Student: What surface does this minibinder cover on its target, the Bbp16 family capsid cement protein?

Tutor: A patch of strands and loops offering hydrophobic side chains and exposed backbone. All structures and outcomes here are computed predictions, untested by experiment.

Student: The target sequence is: MAILDNELTFSNAQAVTATAVSTNVVDLGVDRDIGVGEPVYLAVQVGTAFAGLTSLTVTLQTSDDNNTFTDLFSSGAIALADLTAGAQPVRAVVPSKTGRYLRVKYTVEGDGTAGTVTASLLLGPSGYRAYPSGIPVPYFSAS

The 64-residue starting binder is: GPPFYFFFFSGKASYSPDVREEYVEMAQRYDVPVSELRRMAEMARNNGYPEMAEQYEEEARRRQ

Co-folded model of the target and the binder:
């Protein structure tokens, strides 16, 4: 059984030209504590290179009720020069204490004209910087 | 294998106080390489969190 597929995806090539939240909210089913025994990572990757904006800020947010969200952490302003195709401007462990719901907020400074992001949660050793292209995401078995 | 990254940001990150405590606790709980703890300390210092940075440095010294 695949553990980490679409249920843990915030954005799949989401176009971000103005401030917006991720198209998907990840529902953890319980109030907090994903990845017991293993760290869980937020990974954000640029698909189409950004253009027109001054900066992009990526903020992981959490909520108990999927209505009022609070910030867990923010990347700070990521300069346009760092938002090239295939860039990975954010890879960060998710705090183990969260509300039931997670989402990503993309804050745009300036007037964006292009750019997409793919953002998801990754488990365990998949928090390494990169996987080789074309290789399936590793399936963890209990050791 | 690939480098271990606890944090990787292209900008100046910010964290709430509770999250900062949680991140230090997680770094103490997990087997984070000494080199990564020192990188996390430098990043925390650059982000304006000198107490967080010192906690990472102390953990790095403890593991040496």

Each round is compared with the incumbent, the best design so far. What does the binder mutation R29Q do?

Tutor: It is predicted to weaken binding greatly, leaving no reliable placement on the target. R29, in the binder's first helix, has no stable target contact, so contacts don't explain this.

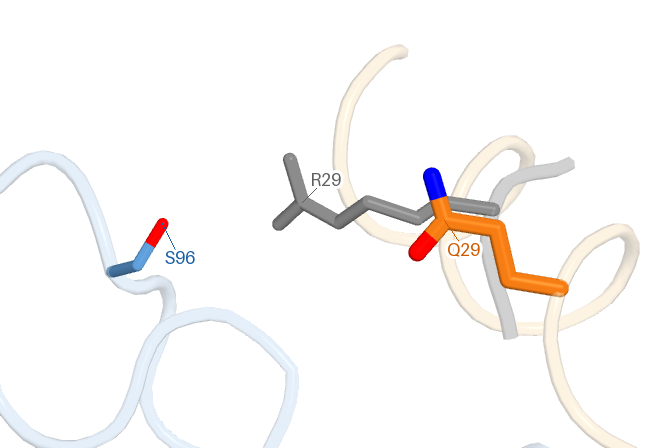
R29Q near target S96, with the old side chain gray, the new one orange and target residues blue. Only one of the repeated predictions is pictured each time, with dashes for its possible hydrogen bonds; the discussion ignores those that don't recur across predictions.

Student: And F4V?

Tutor: The predicted effect is about neutral, so the incumbent stays. In this loop, phenylalanine grazes target Y128, whereas valine grazes target Y41. The binder shifts, losing contacts with target D82 and G76.

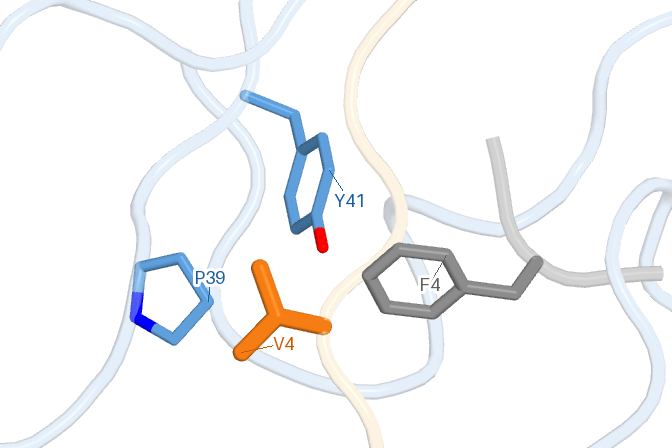
F4V near target P39 and Y41, with the old binder overlaid on the new pose.

Student: What about V19M?

Tutor: That is a far poorer predicted binder, with no dependable pose. V19, in the first helix, rests against target L72 and P95, where the longer methionine may not fit.

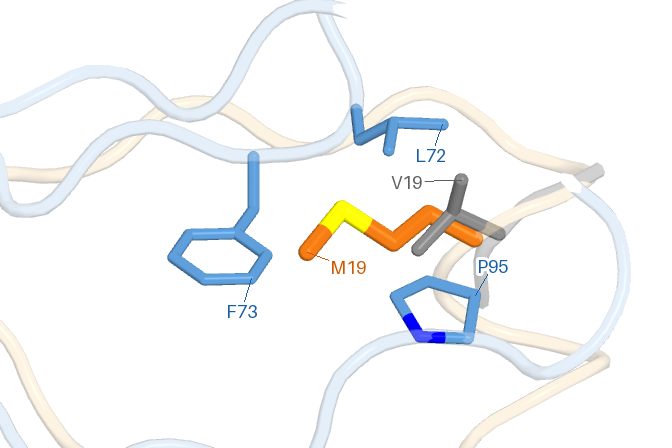
V19M overlaid on the earlier pose, beside target L72, F73 and P95.

Student: How does S14K fare?

Tutor: The predicted effect is strongly negative, and placement becomes uncertain. Binder S14 makes a backbone hydrogen bond from its loop to target S74. Lysine could do that too, so the cause is unclear.

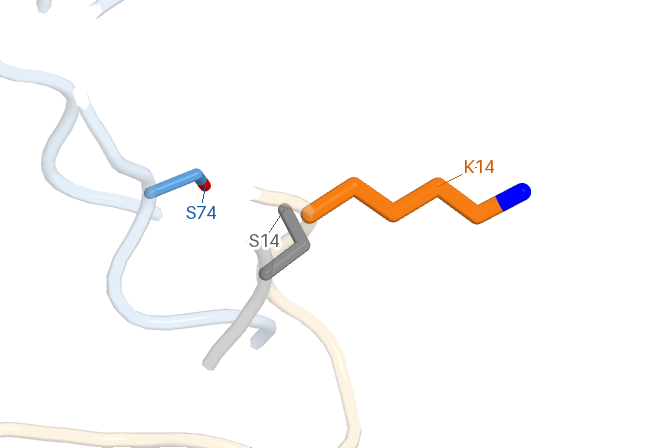
S14K overlaid beside target S74.

Student: And S10K?

Tutor: It is a better predicted binder and becomes the incumbent. Like serine, this loop lysine touches target I78, D82 and P89 and bonds to P89's backbone. Its positive charge may suit the acidic D82. Elsewhere, binder F4 and F7 gain contacts with target G127 and A92 respectively, while binder K12 loses its bond to target G76.

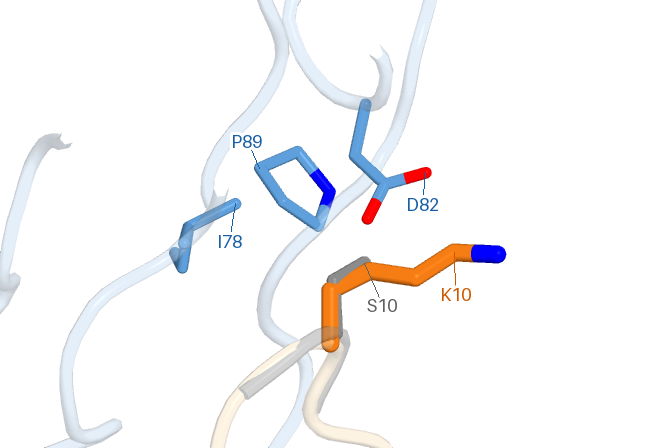
S10K with target I78, D82 and P89.

Student: What does F6W do on top of that?

Tutor: It is predicted to strengthen binding greatly and is carried forward. This loop position keeps its packing and backbone bond with target V93 but leaves target Y139. Binder R29 gains a hydrogen bond to target S96, and binder Y30 reaches target G37, while binder F4 and M26 lose some packing. The larger ring may reseat the binder favorably.

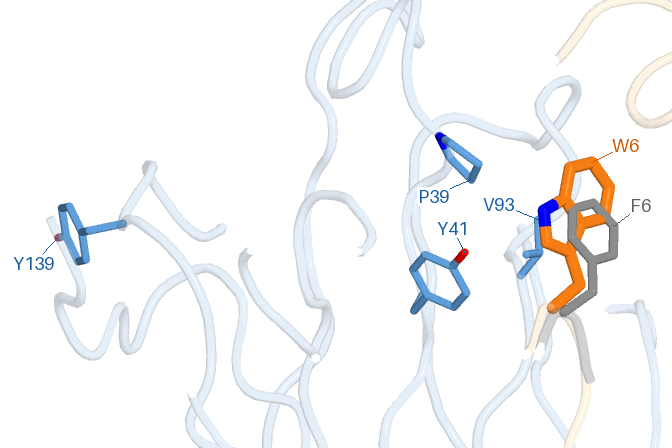
F6W with target P39, Y41, V93 and Y139.

Student: What about P3A+W6Y+F9A+E22K?

Tutor: A much poorer predicted binder results, with no trustworthy pose. Binder P3 has no lasting contact, but W6Y shrinks the ring against target V93, and F9A removes a strand's ring from target F73, S75, V90 and A92. E22K puts a positive charge by target K97, the glutamate's salt bridge partner. No single mutation can be blamed.

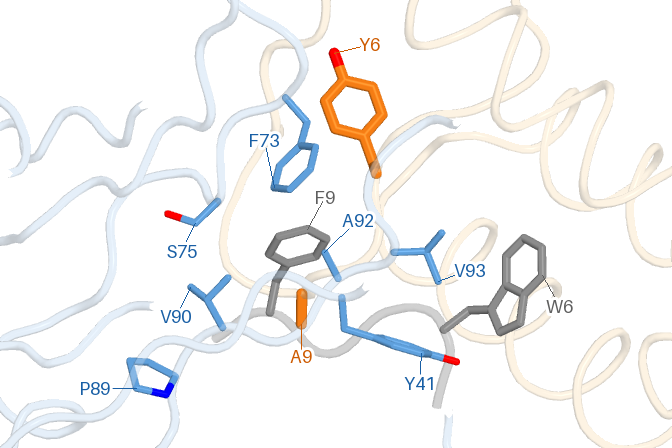
F9A and W6Y overlaid near target Y41, F73, V90, A92 and V93.

Student: And K12W?

Tutor: The predicted effect is sharply negative, and the binder cannot be placed reliably. Its loop residue K12 bonds to target S75 only through the backbone, so contacts offer little explanation. The loop may accommodate a bulky ring poorly.

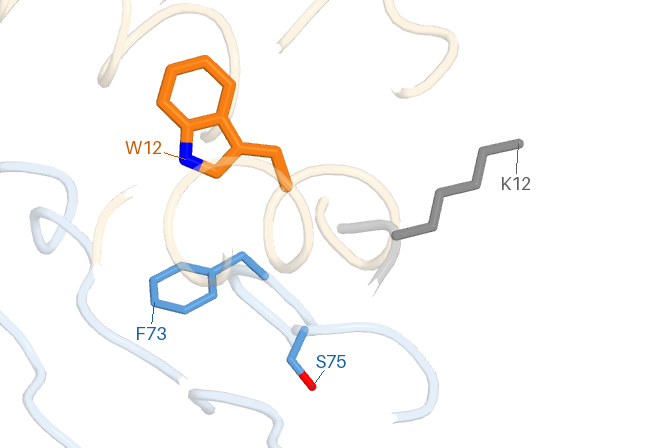
K12W overlaid beside target F73 and S75.

Student: How about F7D+K10H+S14K+Y15K?

Tutor: Together they are predicted to weaken binding severely, leaving the pose unresolved. Charges replace the binder rings lying against target A92 and F73, plausibly costing hydrophobic packing. The lysine that by now forms a salt bridge with target D82 also goes, and the backbone partner of target S74 changes.

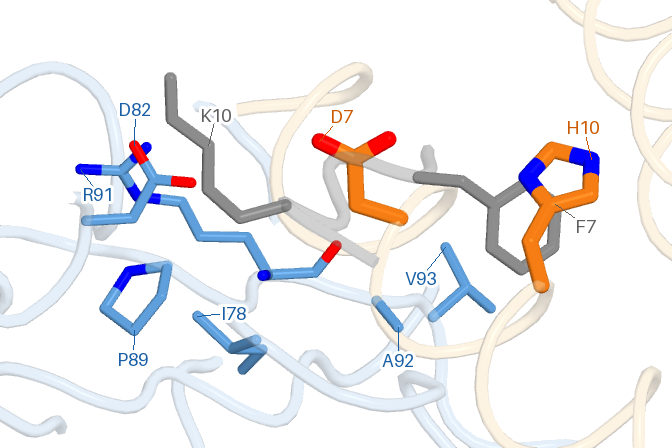
K10H and F7D overlaid near target I78, D82, P89 and A92.

Student: And F4W+Y15E+S16A+Y30F?

Tutor: This is a far poorer predicted binder, without a credible placement. All four are in binder loops: F4 meets target Y41 and P125, Y15 meets target F73, S16 bonds to target L72's backbone, and Y30 covers target G37 to P39. A charge against F73 may hurt, but that isn't isolated.

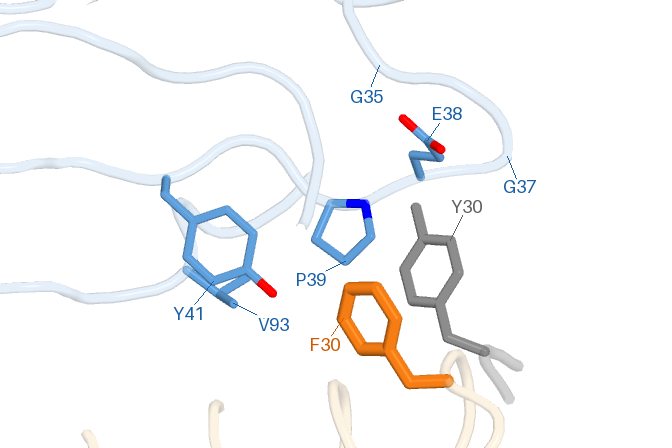
Y30F overlaid near target G37, E38 and P39.

Student: What happens with K12Y+S14N+E22F+Y23R?

Tutor: The predicted effect is heavily negative, with no clear pose. Two backbone-bonding loop residues change. In the helix, E22F removes the group that bonds to target S96 and K97, and Y23R removes a ring that lies against target V93 and P95 and bonds to V93's backbone. Any of these could matter.

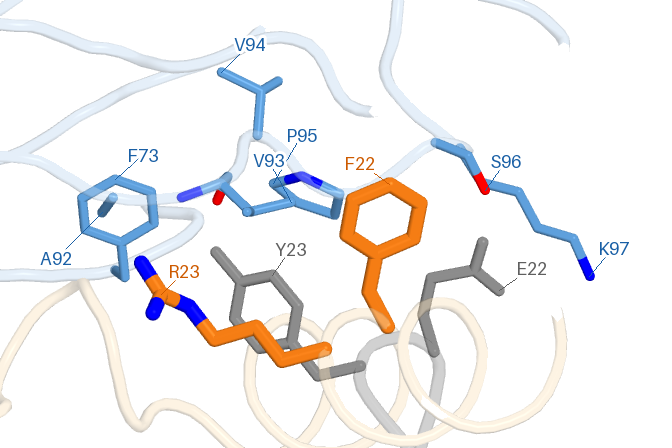
E22F and Y23R overlaid near target V93, P95, S96 and K97.

Student: What does S14K do in the present incumbent?

Tutor: Predicted binding is essentially unchanged, and the mutation isn't kept. The backbone bond to target S74 survives, though binder K10 loses its salt bridge with target D82. The contrast with the earlier S14K round suggests that tolerance depends on the surrounding sequence.

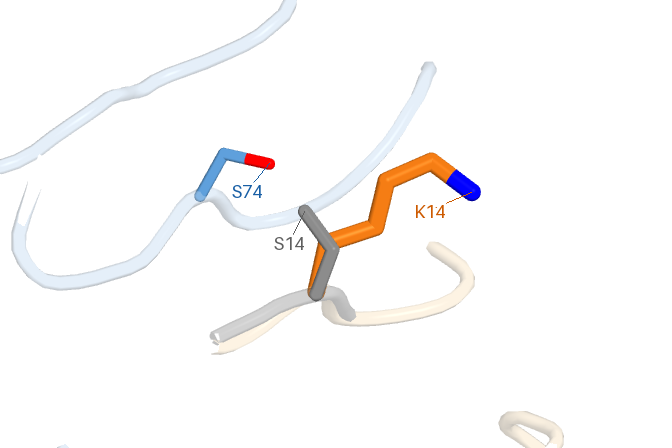
S14K beside target S74.

Student: And P3L+W6E+E22L+Y23H?

Tutor: They are predicted to weaken binding drastically, and no convincing pose emerges. Binder P3 has no regular partner, but W6 and Y23 both cover target V93, which smaller, more polar residues probably suit less. Leucine also cannot make glutamate's bonds to target S96 and K97.

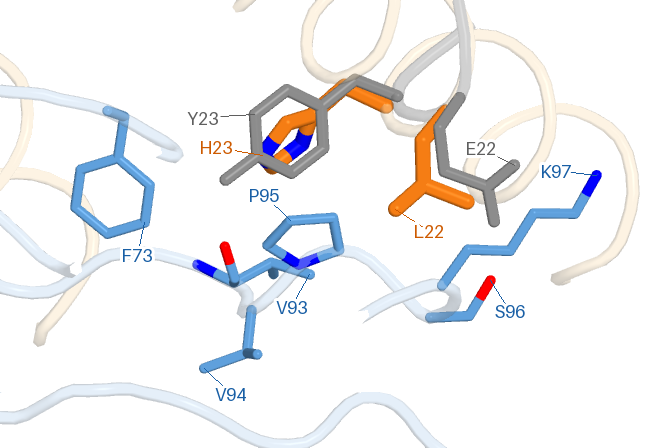
Y23H and E22L overlaid near target V93, P95, S96 and K97.

Student: What about K10N+D18E+V19K+M26F?

Tutor: It makes a much poorer predicted binder of uncertain placement. K10N removes the charge facing target D82. In the helix, V19K brings a charge to hydrophobic target L72 and P95, M26F puts a rigid ring by target P95 and S96, and D18E alters no stable contact. Their effects can't be separated.

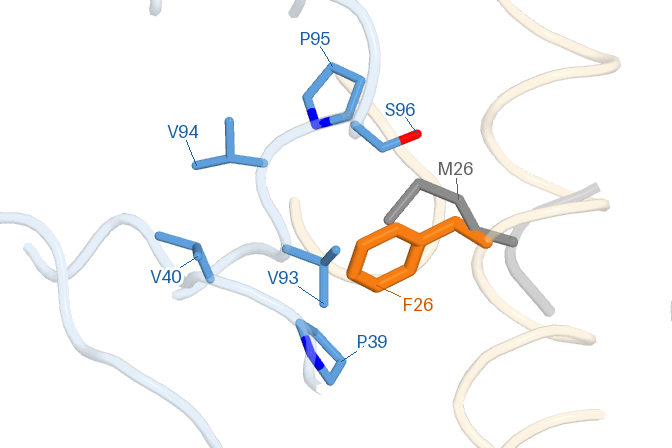
M26F overlaid near target V93, P95 and S96.

Student: And A13M?

Tutor: The predicted effect is negative. The loop alanine only brushes target S74, S75 and G76, whereas methionine settles against target F73, so added packing needn't help. Binder K10 loses its salt bridge, but that also happens in the neutral S14K round, so the explanation is incomplete.

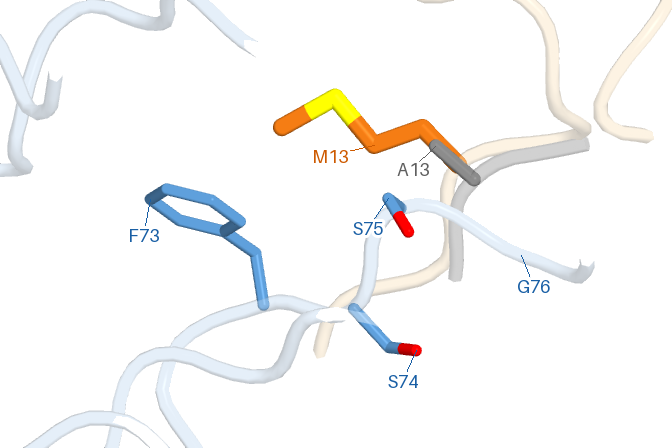
A13M with target F73, S74, S75 and G76.

Student: How does Y15F+E22D+R29Q+Q55R fare?

Tutor: It is a better predicted binder and takes over as incumbent. Binder F15 still meets target F73. The shorter D22 keeps a hydrogen bond to target S96 and bonds to the backbones of S96 and K97, while binder E25 takes up the salt bridge with K97. Binder Q29 loses arginine's bond to S96, and R55, in the third helix, has no lasting contact. Packing on target A92 by binder F7, and on target G37 by binder Y30, also goes. Aspartate may fit this target loop better, but no mutation earns credit alone. R29Q, so costly in the starting design, is tolerated here.

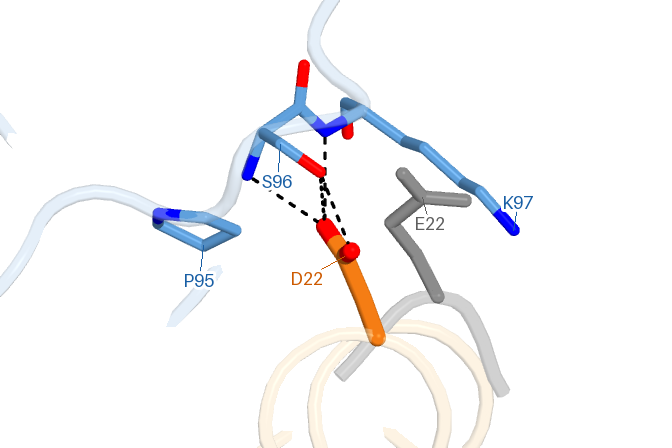
E22D with target P95, S96 and K97.

Student: And D31N?

Tutor: It is predicted to weaken binding greatly, leaving the pose in doubt. The binder's loop residue D31 has no consistent target contact, so the interface doesn't explain the loss.

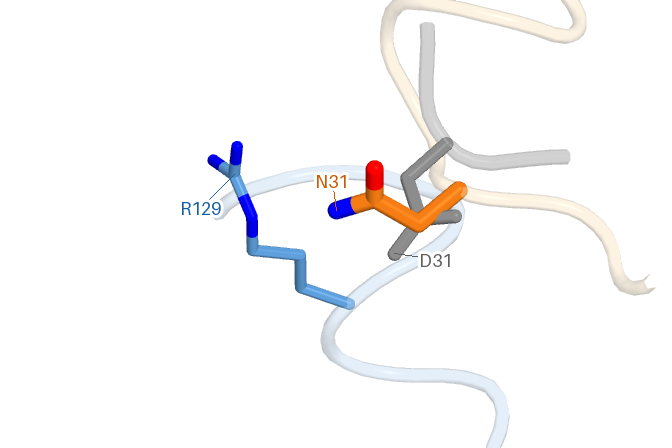
D31N overlaid near target R129.

Student: Which design is best overall?

Tutor: The one carrying F6W+S10K+Y15F+E22D+R29Q+Q55R, a far better predicted binder than the start, with a confidently modelled interface.

Its sequence is: GPPFYWFFFKGKASFSPDVREDYVEMAQQYDVPVSELRRMAEMARNNGYPEMAERYEEEARRRQ

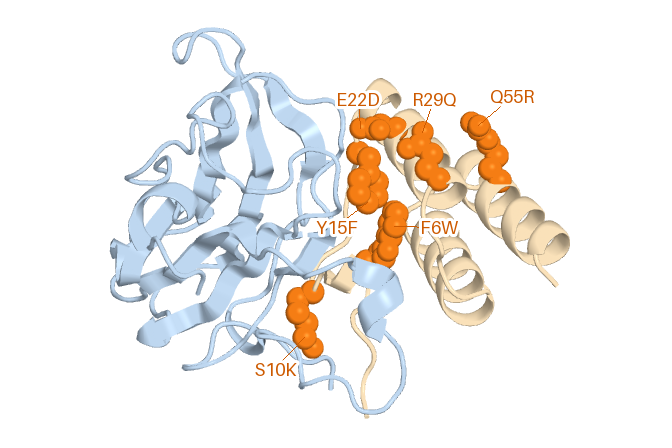
The final complex, with the target pale blue, the binder pale orange and side chains that differ from the start as orange spheres.

Student: So what does this target want from a binder?

Tutor: The predictions favor backbone pairing surrounded by hydrophobic packing. Binder positions 6, 8 and 10 pair with target V93, R91 and P89, and positions 12, 14 and 16 with target S75, S74 and L72. Single mutations support tryptophan at 6, lysine at 10 near target D82, and compact residues at 13 and 19.

Less directly, they favor binder rings at 9 and 15 against target F73, tyrosines at 23 and 30 against target V93 and P39 respectively, and acidic residues at 22 and 25 by target S96 and K97. They disfavor extra bulk at binder positions 12, 13 and 19, and combinations that replace interface rings with charges. Even positions without steady contacts, such as binder D31, call for caution, and a mutation's predicted effect can change with the sequence around it.